The target is a DUF1871 family protein from Haemophilus, or possibly one domain of it. Its binding site combines a helical surface, where acidic and hydrophobic side chains mix, with an adjoining polar loop.

Target sequence: MEINEIRTIFLKYWDPILIGDNELLIDEYDNYVNSMFGYLKRDNIDIDDIVDLLILFENEMGVETDLYTKRNVASKLIK

The binder is an antibody Fv, starting as: VH: QVQLKESGPGLVAPSQSLSITCTVSGFSLTGYLIHWVRQPPGKGLEWLGVIYLDGVPNYNSALMSRLSINRDNSKSQVFLKLNSLQTDDTAIYYCARSEVLGRGKLDYWGQGTLVTVSA VL: DIQMTQSPASLSASVGETVTITCRASENVDTRVAWYQHKQGKSPQLLVYNANNLAEGVPSRFSGSGSGTQFSLKINSLQPEDFGSYYCQHGYNYPLTFGGGTKLEIK

Predicted structure:
């Protein structure tokens, strides 16, 4: 899973601060994209691990998405 | 200053249920996982399960039919319930903390609470 | 489930000696092994994580090594406060499993 693929998934399916199609903000999640890229190199990372990582990211941003959204994102990141 | 403390019933009769509360301080449950581990007398450590940040548990398969783990972040508490107790459920029960993906690093443990299952 | 086979089960040594405790995983666990010290009547204390990282506050006479399936905990210059039980634990996947323990007695 490459950086650009993770960024696309975050913008399309996660998007917790509702950037949408705003071209000026497409890199807004890049700190989290880079962190997720590092975590996804680990063997034996599962959907529940990724959901927890997304919860940590949301806590840092002061936002919250529903669990279905986070599980859907996690499933796309694992393939 | 990170602390975990288990509170349990001490003595419980067979066939009844065990409930233990892990109360934490010095950190927020919104950022850490809590594991449960027990040690029967004269035996080693047995992992019972973990509760993820989202409230989903992962249980030791040997116990999963009788085991329930829940969290309440607002109370800084995690709960263990074990049903249909047998005498071999007698053990010291611990809660322990890990970071997300920190399952090889249980960095803080409670003092443990002894639960004796006896008629 | 991954099984952790720990040896020896018990060990007696004198203050100042060096001891080594070993742990074998039934499957490759990369470096996902921790070591704990457990003294009777107290909670377990993390000593080493990820095979060779010393936990905060743990004396430098403790060290861990290994990867894959073979792991070791070494205690140099054994001190009186080092007596107790030691456990290895893998964290590669769930369930977490512990070695059977090593009881270290100091003469």
């Amino acid at each position: 899973m490459e950086i650009n693929e993770i960024r696309t998934i975050f913008l399309k399916y996660w998007d917790p601060i509702l950037i949408g199609d705003n071209e000026l903000l497409i890199d807004e999640y890049d700190n989290y994209v880079n962190s997720m890229f590092g975590y996804l190199k680990r063997d034996n990372i599962d959907i529940d691990d990724i959901v927890d990582l997304l919860i940590l990211f949301e806590n840092e941003m002061g936002v919250e998405t529903d669990l279905y959204t986070k599980r859907n994102v996690a499933s796309k990141l694992i393939k | 200053q990170v602390q975990l403390k288990e509170s349990g019933p001490g003595l419980v009769a067979p066939s009844q249920s065990l409930s233990i509360t892990c109360t934490v301080s010095g950190f927020s449950l919104t950022g850490y996982l809590i594991h449960w581990v027990r040690q029967p007398p004269g035996k080693g450590l047995e992992w019972l399960g973990v509760i993820y940040l989202d409230g989903v548990p992962n249980y030791n398969s040997a116990l999963m039919s009788r085991l329930s783990i829940n969290r309440d972040n607002s109370k800084s508490q995690v709960f263990l319930k074990l049903n249909s107790l047998q005498t071999d459920d007698t053990a010291i029960y611990y809660c322990a903390r890990s970071e997300v993906l920190g399952r090889g690093k249980l960095d803080y443990w409670g003092q443990g609470t002894l639960v004796t299952v006896s008629a | 489930d991954i099984q952790m086979t720990q040896s020896p089960a018990s060990l007696s040594a004198s203050v100042g000696e060096t001891v080594t405790i070993t742990c074998r995983a039934s499957e490759n666990v990369d470096t996902r092994v921790a070591w704990y010290q457990h003294k009777q009547g107290k909670s377990p204390q993390l000593l080493v994580y990820n095979a060779n990282n010393l936990a905060e506050g743990v004396p430098s006479r403790f060290s861990g090594s290994g990867s894959g399936t073979q792991f070791s905990l070494k205690i140099n210059s054994l001190q009186p406060e080092d007596f107790g039980s030691y456990y290895c634990q893998h964290g590669y996947n769930y369930p977490l499993t512990f070695g059977g323990g090593t009881k270290l007695e100091i003469k």

Every structure and binding outcome here is a computer prediction, not a measurement. Numbering runs sequentially along each chain. Binder residues are marked heavy or light, and all others belong to the target.

## Mutant 1

Heavy Thr30 makes a backbone hydrogen bond to Asn59, and heavy Val56 grazes Asp48. What follows from changing heavy threonine 30 to serine and heavy valine 56 to serine?

The mutant scores far below the starting design and has no reliable pose. Both side chains shrink, but the contacts do not explain so large a fall.

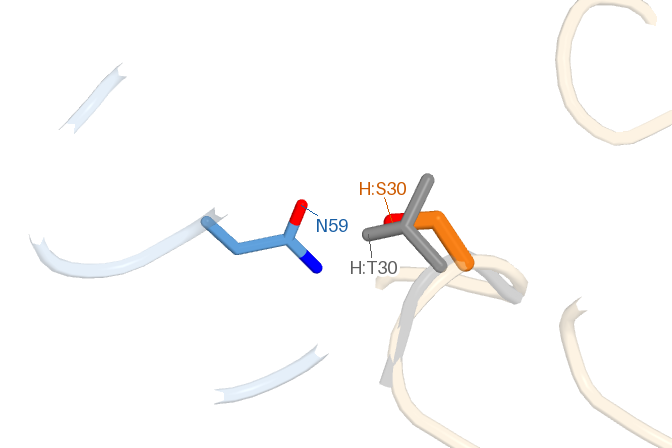
Heavy threonine 30 to serine, overlaid on the earlier pose near Asn59, with the old side chain gray, the new orange and the target blue. The close-ups each come from a single predicted structure, whose polar contacts are dashed; only those that persist from model to model count as bonds in the text.

## Mutant 2

Heavy Leu33 brushes Asp52, while heavy Val100 packs against Asp52, Leu53 and Leu56. How do heavy leucine 33 to tryptophan and heavy valine 100 to isoleucine fare?

They score far below the start, leaving the placement uncertain. Either larger side chain may crowd the helix.

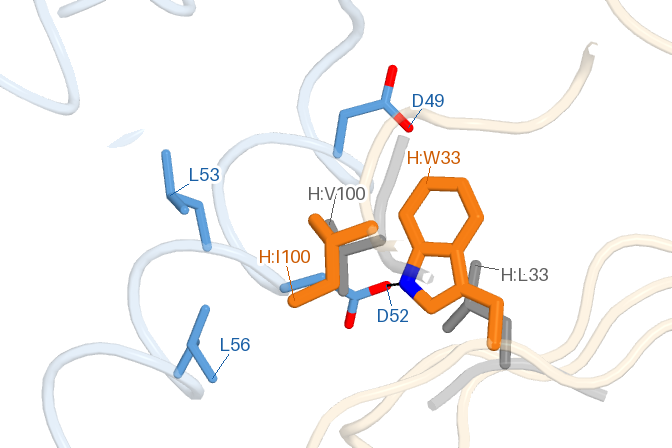
Heavy valine 100 to isoleucine and leucine 33 to tryptophan, with Asp52, Leu53 and Leu56.

## Mutant 3

Heavy Thr30 bonds to Asn59, heavy Leu101 packs against Tyr39, Arg42, Ile45, Asp49 and Leu53, and heavy Arg103 binds Asp49 and the Asn44 backbone. What about heavy threonine 30 to proline, leucine 101 to valine and arginine 103 to lysine?

This scores below the start. Proline loses Asn59, valine reaches only Tyr39, and lysine keeps the Asp49 salt bridge but loses Asn44. These losses probably outweigh a new contact between light Tyr92 and Asp43.

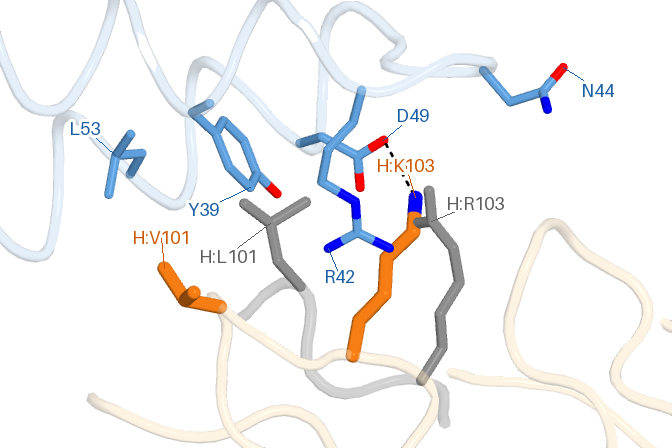
Heavy leucine 101 to valine and arginine 103 to lysine near Tyr39 and Asp49, with the old binder overlaid on the new pose.

## Mutant 4

Heavy Gly31 skims Leu56, heavy Tyr52 rests on Asp48 and Asp52, and heavy Val56 grazes Asp48. What comes of heavy glycine 31 to asparagine, tyrosine 52 to arginine and valine 56 to serine?

The mutant scores above the start, and all three replacements carry forward. Heavy Asn31 packs on Leu56 and hydrogen-bonds to Asn59. Heavy Arg52 keeps the packing, bonds to the Asp48 backbone and forms salt bridges with Asp49 and Asp52. Positive charge plausibly suits this acidic patch, though its share of the gain is not isolated. Heavy Ser56 makes no lasting contact.

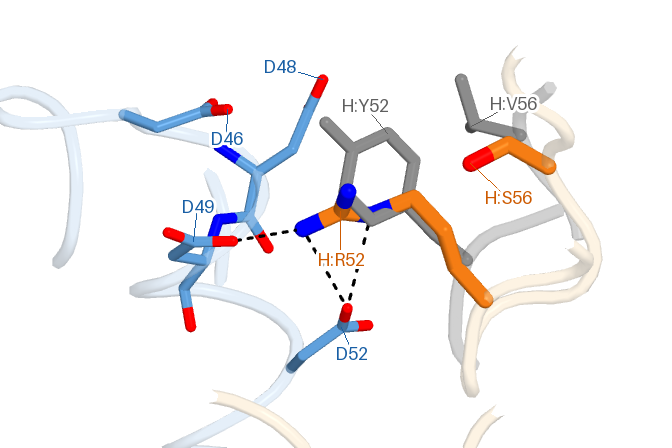
Heavy tyrosine 52 to arginine and valine 56 to serine, with Asp48, Asp49 and Asp52.

## Mutant 5

Heavy Asn31 meets Leu56 and Asn59, and heavy Arg103 pairs with Asp49. How does the design respond to heavy asparagine 31 to isoleucine and arginine 103 to tyrosine?

It scores far below the best design so far, without a dependable pose. Isoleucine's side chain cannot hydrogen-bond and tyrosine cannot form a salt bridge, so either loss may matter.

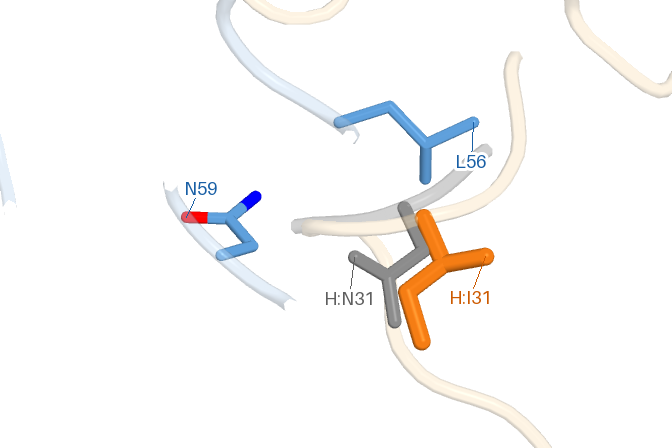
Heavy asparagine 31 to isoleucine, beside Leu56 and Asn59.

## Mutant 6

Heavy Leu53 lies against Asp52, Ile55 and Leu56, heavy Val100 against Asp52, Leu53 and Leu56, and heavy Leu101 against Tyr39, Arg42, Asp49 and Leu53. What happens with heavy leucine 53 to valine, valine 100 to lysine and leucine 101 to tyrosine?

The result scores far below the best design so far, and no convincing complex emerges. Reshaping three packing residues, and putting charge beside the target's leucines, probably spoils the fit.

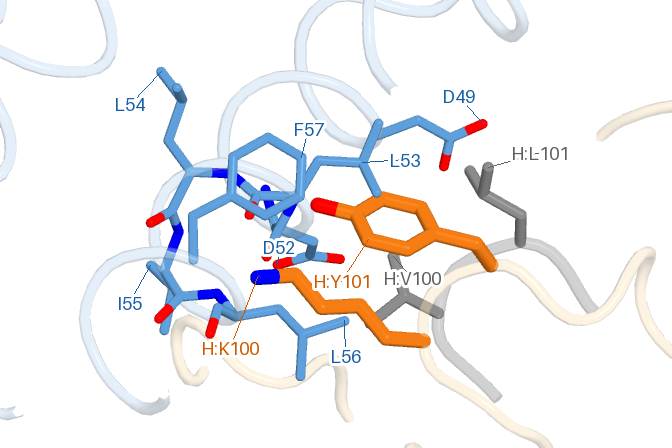
Heavy leucine 101 to tyrosine and valine 100 to lysine, overlaid on the earlier pose near Asp52, Leu53 and Leu56.

## Mutant 7

Heavy Leu101 spans Tyr39, Arg42, Asp49 and Leu53, while light Tyr92 packs on Asn44 and makes a backbone hydrogen bond with it. What do heavy leucine 101 to serine and light tyrosine 92 to serine bring?

Together they score far below the best design so far. Light Ser92 still bonds to Asn44 but stops packing, and heavy Ser101 touches only Tyr39. Like valine earlier, it seems too short.

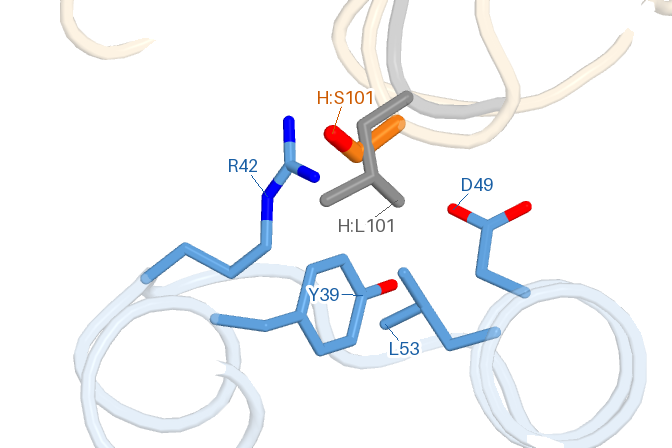
Heavy leucine 101 to serine, with Tyr39, Arg42, Asp49 and Leu53.

## Mutant 8

Heavy Asp54 sits near Asp52, and heavy Gly102 has no stable contact. Where do heavy aspartate 54 to serine and glycine 102 to aspartate lead?

The pair scores above the best design so far and is kept. Heavy Ser54 makes a backbone hydrogen bond to Asp52, and heavy Arg52 gains a salt bridge to Asp46, though some packing by heavy Val100 and Leu101 goes. Relief of repulsion between aspartates is a likely reason. Heavy Asp102 has no stable contact here but could contribute indirectly.

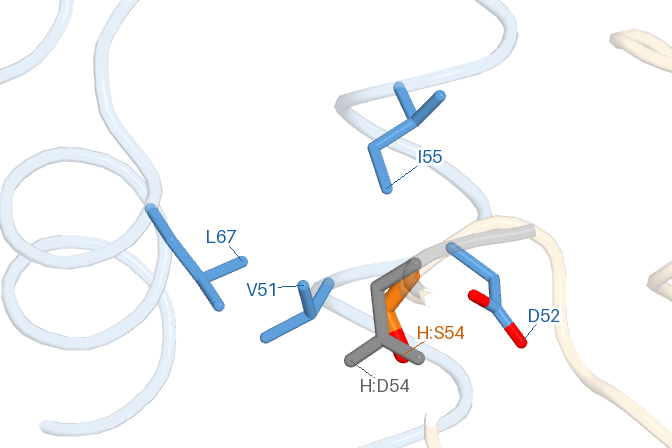
Heavy aspartate 54 to serine, with Val51, Asp52, Ile55 and Leu67.

## Mutant 9

Heavy Leu33 brushes Asp52, heavy Arg52 pairs with Asp46, Asp49 and Asp52, and heavy Leu101 contacts Tyr39, Arg42 and Leu53. How about heavy leucine 33 to methionine, arginine 52 to valine and leucine 101 to tyrosine?

This mutant scores below the best design so far. Methionine remains marginal and tyrosine adds packing on Leu56, but valine merely rests on Asp52. The lost salt bridges are the likeliest cost.

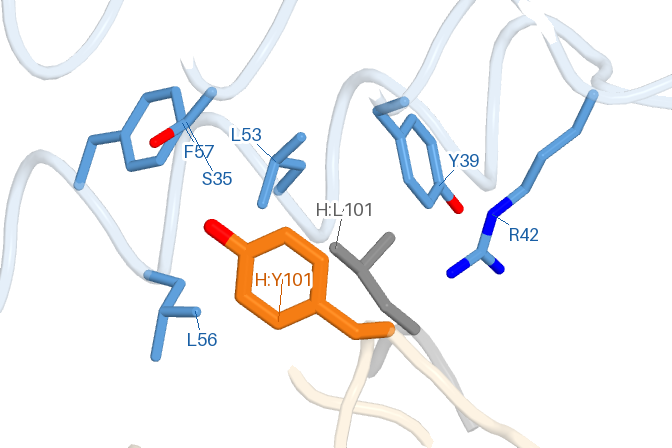
Heavy leucine 101 to tyrosine, with Tyr39, Arg42, Leu53 and Leu56.

## Mutant 10

Heavy Leu101 packs on Tyr39 and Leu53 and has a backbone bond with Arg42, while light Tyr92 holds Asn44. What results from heavy leucine 101 to arginine and light tyrosine 92 to lysine?

It scores about level with the best design so far and is not kept. Arginine retains the Arg42 bond and trades packing for a hydrogen bond to Ser35, while lysine still packs on Asn44. A long polar side chain can apparently compensate at heavy 101.

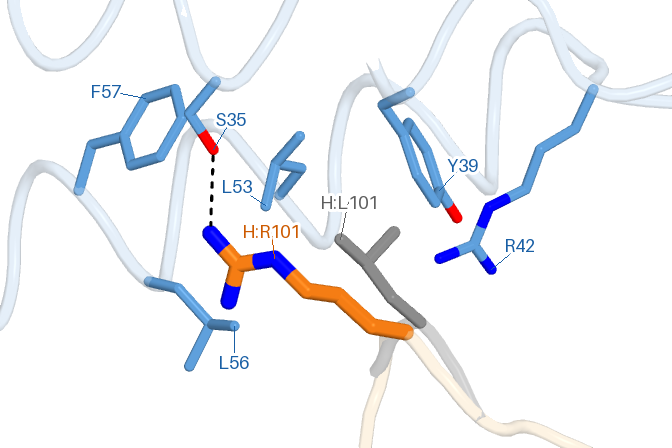
Heavy leucine 101 to arginine, with Ser35, Tyr39, Arg42 and Leu53.

## Mutant 11

Heavy Leu53 covers Asp52, Ile55 and Leu56, heavy Ser54 bonds to Asp52, and light Arg32 lies near Arg42. What is the effect of heavy leucine 53 to valine, heavy serine 54 to arginine and light arginine 32 to isoleucine?

The mutant scores far below the best design so far, with no trustworthy pose. Valine may pack poorly or arginine may crowd the helix, but the causes cannot be separated.

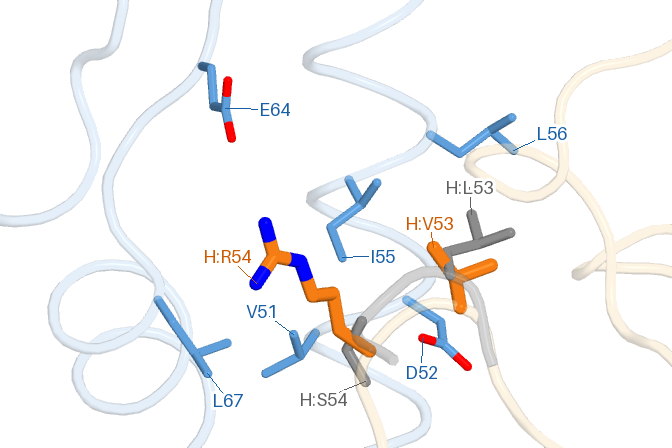
Heavy leucine 53 to valine and serine 54 to arginine, with Asp52, Ile55 and Leu56.

## Mutant 12

Heavy Arg103 pairs with Asp46 and Asp49, and light Tyr92 holds Asn44. How do heavy arginine 103 to asparagine and light tyrosine 92 to leucine compare?

They score roughly even with the best design so far, which stays. Asparagine hydrogen-bonds to Asp49, while leucine makes no steady contact. Neither the heavy Arg103 salt bridges nor the light tyrosine ring appears essential.

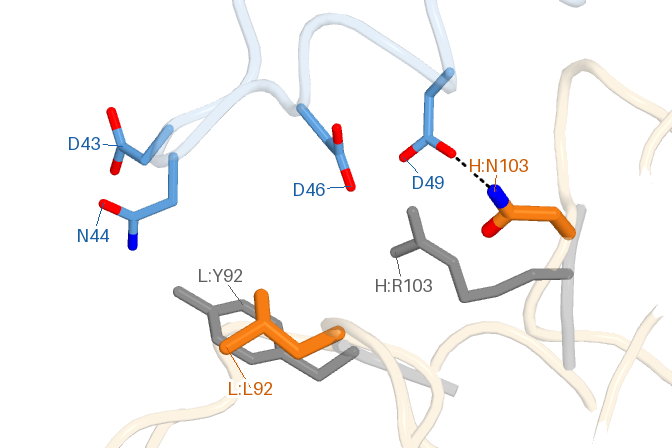
Heavy arginine 103 to asparagine and light tyrosine 92 to leucine, with Asn44, Asp46 and Asp49.

## Mutant 13

Heavy Leu53 and Val100 both pack on Asp52 and Leu56, and light Asn93 grazes Asn44. What follows from heavy leucine 53 to arginine, heavy valine 100 to proline and light asparagine 93 to arginine?

The combination scores far below the best design so far and finds no settled pose. Charge may disturb the hydrophobic packing, or proline may distort its loop.

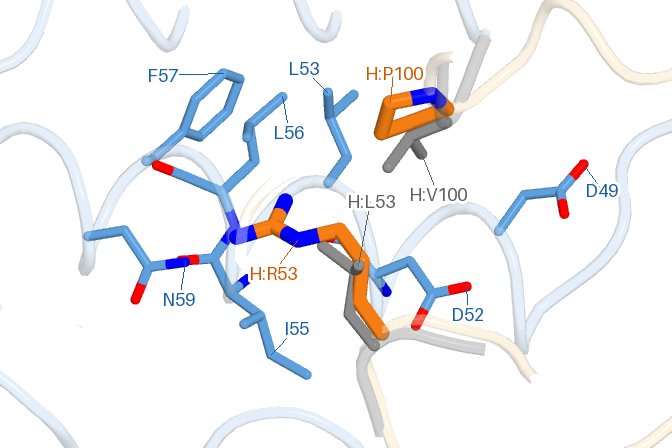
Heavy leucine 53 to arginine and valine 100 to proline, overlaid on the earlier pose near Asp52, Ile55 and Leu56.

## Mutant 14

Light Asp30 lies close to Asp43, and light Asn93 grazes Asn44. What comes of light aspartate 30 to serine and asparagine 93 to serine?

This scores above the best design so far, and both replacements carry forward. Light Ser30 hydrogen-bonds to Asp43, while light Ser93 stays marginal. Heavy Val100 and Leu101 regain packing, although the salt bridges to Asp46 disappear. Exchanging repulsion for a hydrogen bond again seems the likely benefit.

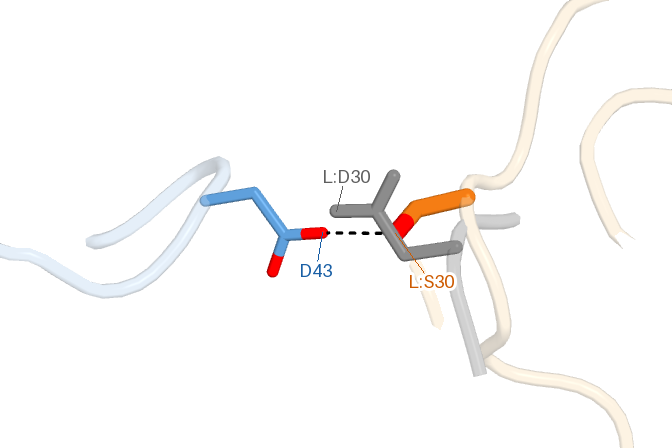
Light aspartate 30 to serine, beside Asp43.

## Mutant 15

Light Ser30 bonds to Asp43, light Arg32 forms a salt bridge with it, and light Tyr92 holds Asn44. What about light serine 30 to leucine, arginine 32 to lysine and tyrosine 92 to valine?

These score far below the best design so far. Both bonds to Asp43 vanish, lysine remains near the like-charged Arg42, and valine keeps only the backbone bond with Asn44. Losing Asp43, along with some heavy-chain packing, probably explains the fall.

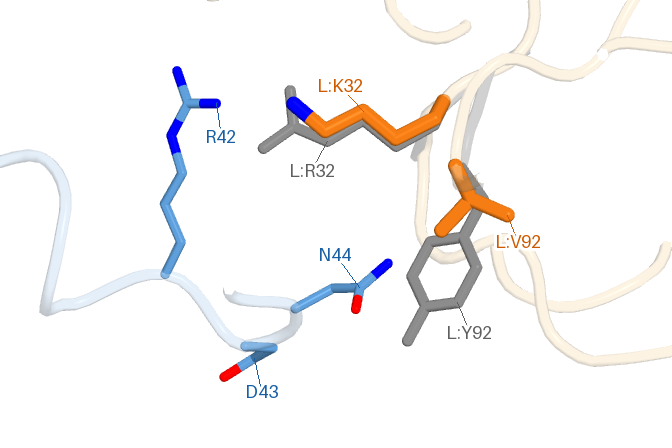
Light tyrosine 92 to valine and arginine 32 to lysine, with Arg42, Asp43 and Asn44.

## Mutant 16

Heavy Arg52 pairs with Asp49 and Asp52, heavy Asp102 now pairs with Arg42, and light Tyr92 holds Asn44. Where do heavy arginine 52 to proline, heavy aspartate 102 to arginine and light tyrosine 92 to tryptophan lead?

The mutant scores below the best design so far. Proline only skims Asp52, and heavy Arg102 puts positive charge beside Arg42. The broken charge pairs likely outweigh tryptophan's added packing on Asp43.

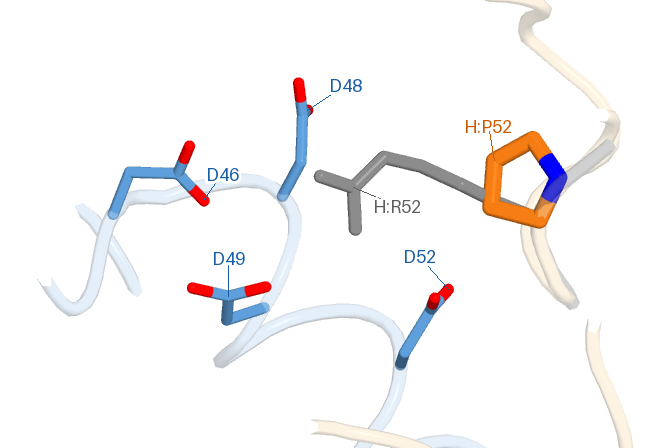
Heavy arginine 52 to proline, with Asp46, Asp48, Asp49 and Asp52.

## Mutant 17

Heavy Leu53 packs on Asp52, Ile55 and Leu56, and light Ser30 bonds to Asp43. How do heavy leucine 53 to methionine and light serine 30 to asparagine fare?

They score below the best design so far. Methionine preserves leucine's contacts, but asparagine hardly reaches Asp43. Heavy Arg52 also swaps Asp52 for Asp46, and heavy Val100 leaves Leu56, so either replacement could be responsible.

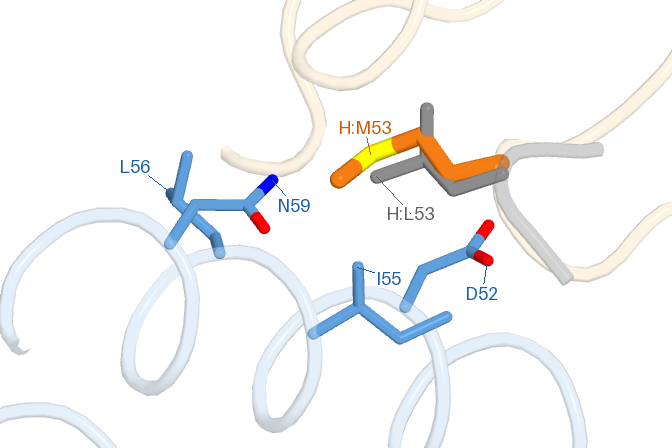
Heavy leucine 53 to methionine, with Asp52, Ile55, Leu56 and Asn59.

## What the target wants

The overall best is mutant 14, which includes the replacements from mutants 4 and 8. It scores far above the start, with a confidently predicted interface.

Its sequence is: VH: QVQLKESGPGLVAPSQSLSITCTVSGFSLTNYLIHWVRQPPGKGLEWLGVIRLSGSPNYNSALMSRLSINRDNSKSQVFLKLNSLQTDDTAIYYCARSEVLDRGKLDYWGQGTLVTVSA VL: DIQMTQSPASLSASVGETVTITCRASENVSTRVAWYQHKQGKSPQLLVYNANNLAEGVPSRFSGSGSGTQFSLKINSLQPEDFGSYYCQHGYSYPLTFGGGTKLEIK

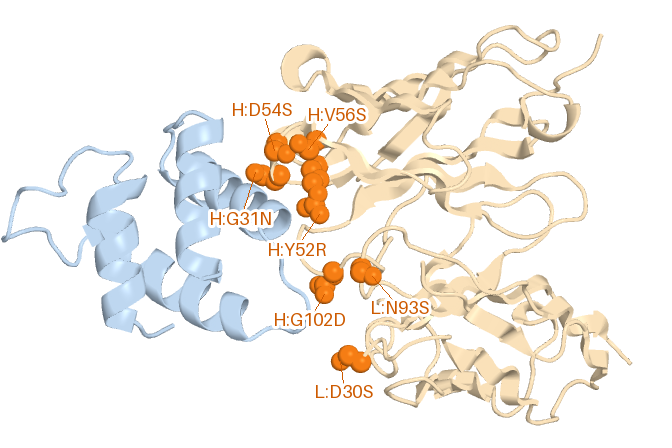
The final complex, with the target pale blue, the binder pale orange and side chains that differ from the start as orange spheres.

The predictions favor hydrophobic packing surrounded by matched polar contacts. Heavy Leu53 and Val100 cover the helix around Ile55 and Leu56, and heavy 101 suits a long side chain, with leucine reaching Tyr39, Ile45 and Leu53. Heavy Arg52 meets the acidic Asp49 and Asp52, while heavy Thr30 and Asn31 bond to Asn59. Along the target's loop, heavy Asp102 pairs with Arg42, and light Ser30 and Arg32 hold Asp43. Heavy 103 and light 92 appear more tolerant.

The predictions favor serine over aspartate at heavy 54 and light 30, where the target is itself acidic. They argue against shortening heavy 101, removing the charge at heavy 52, or disturbing heavy 53 and 100. Because replacements always came in groups, each single-position preference remains an inference.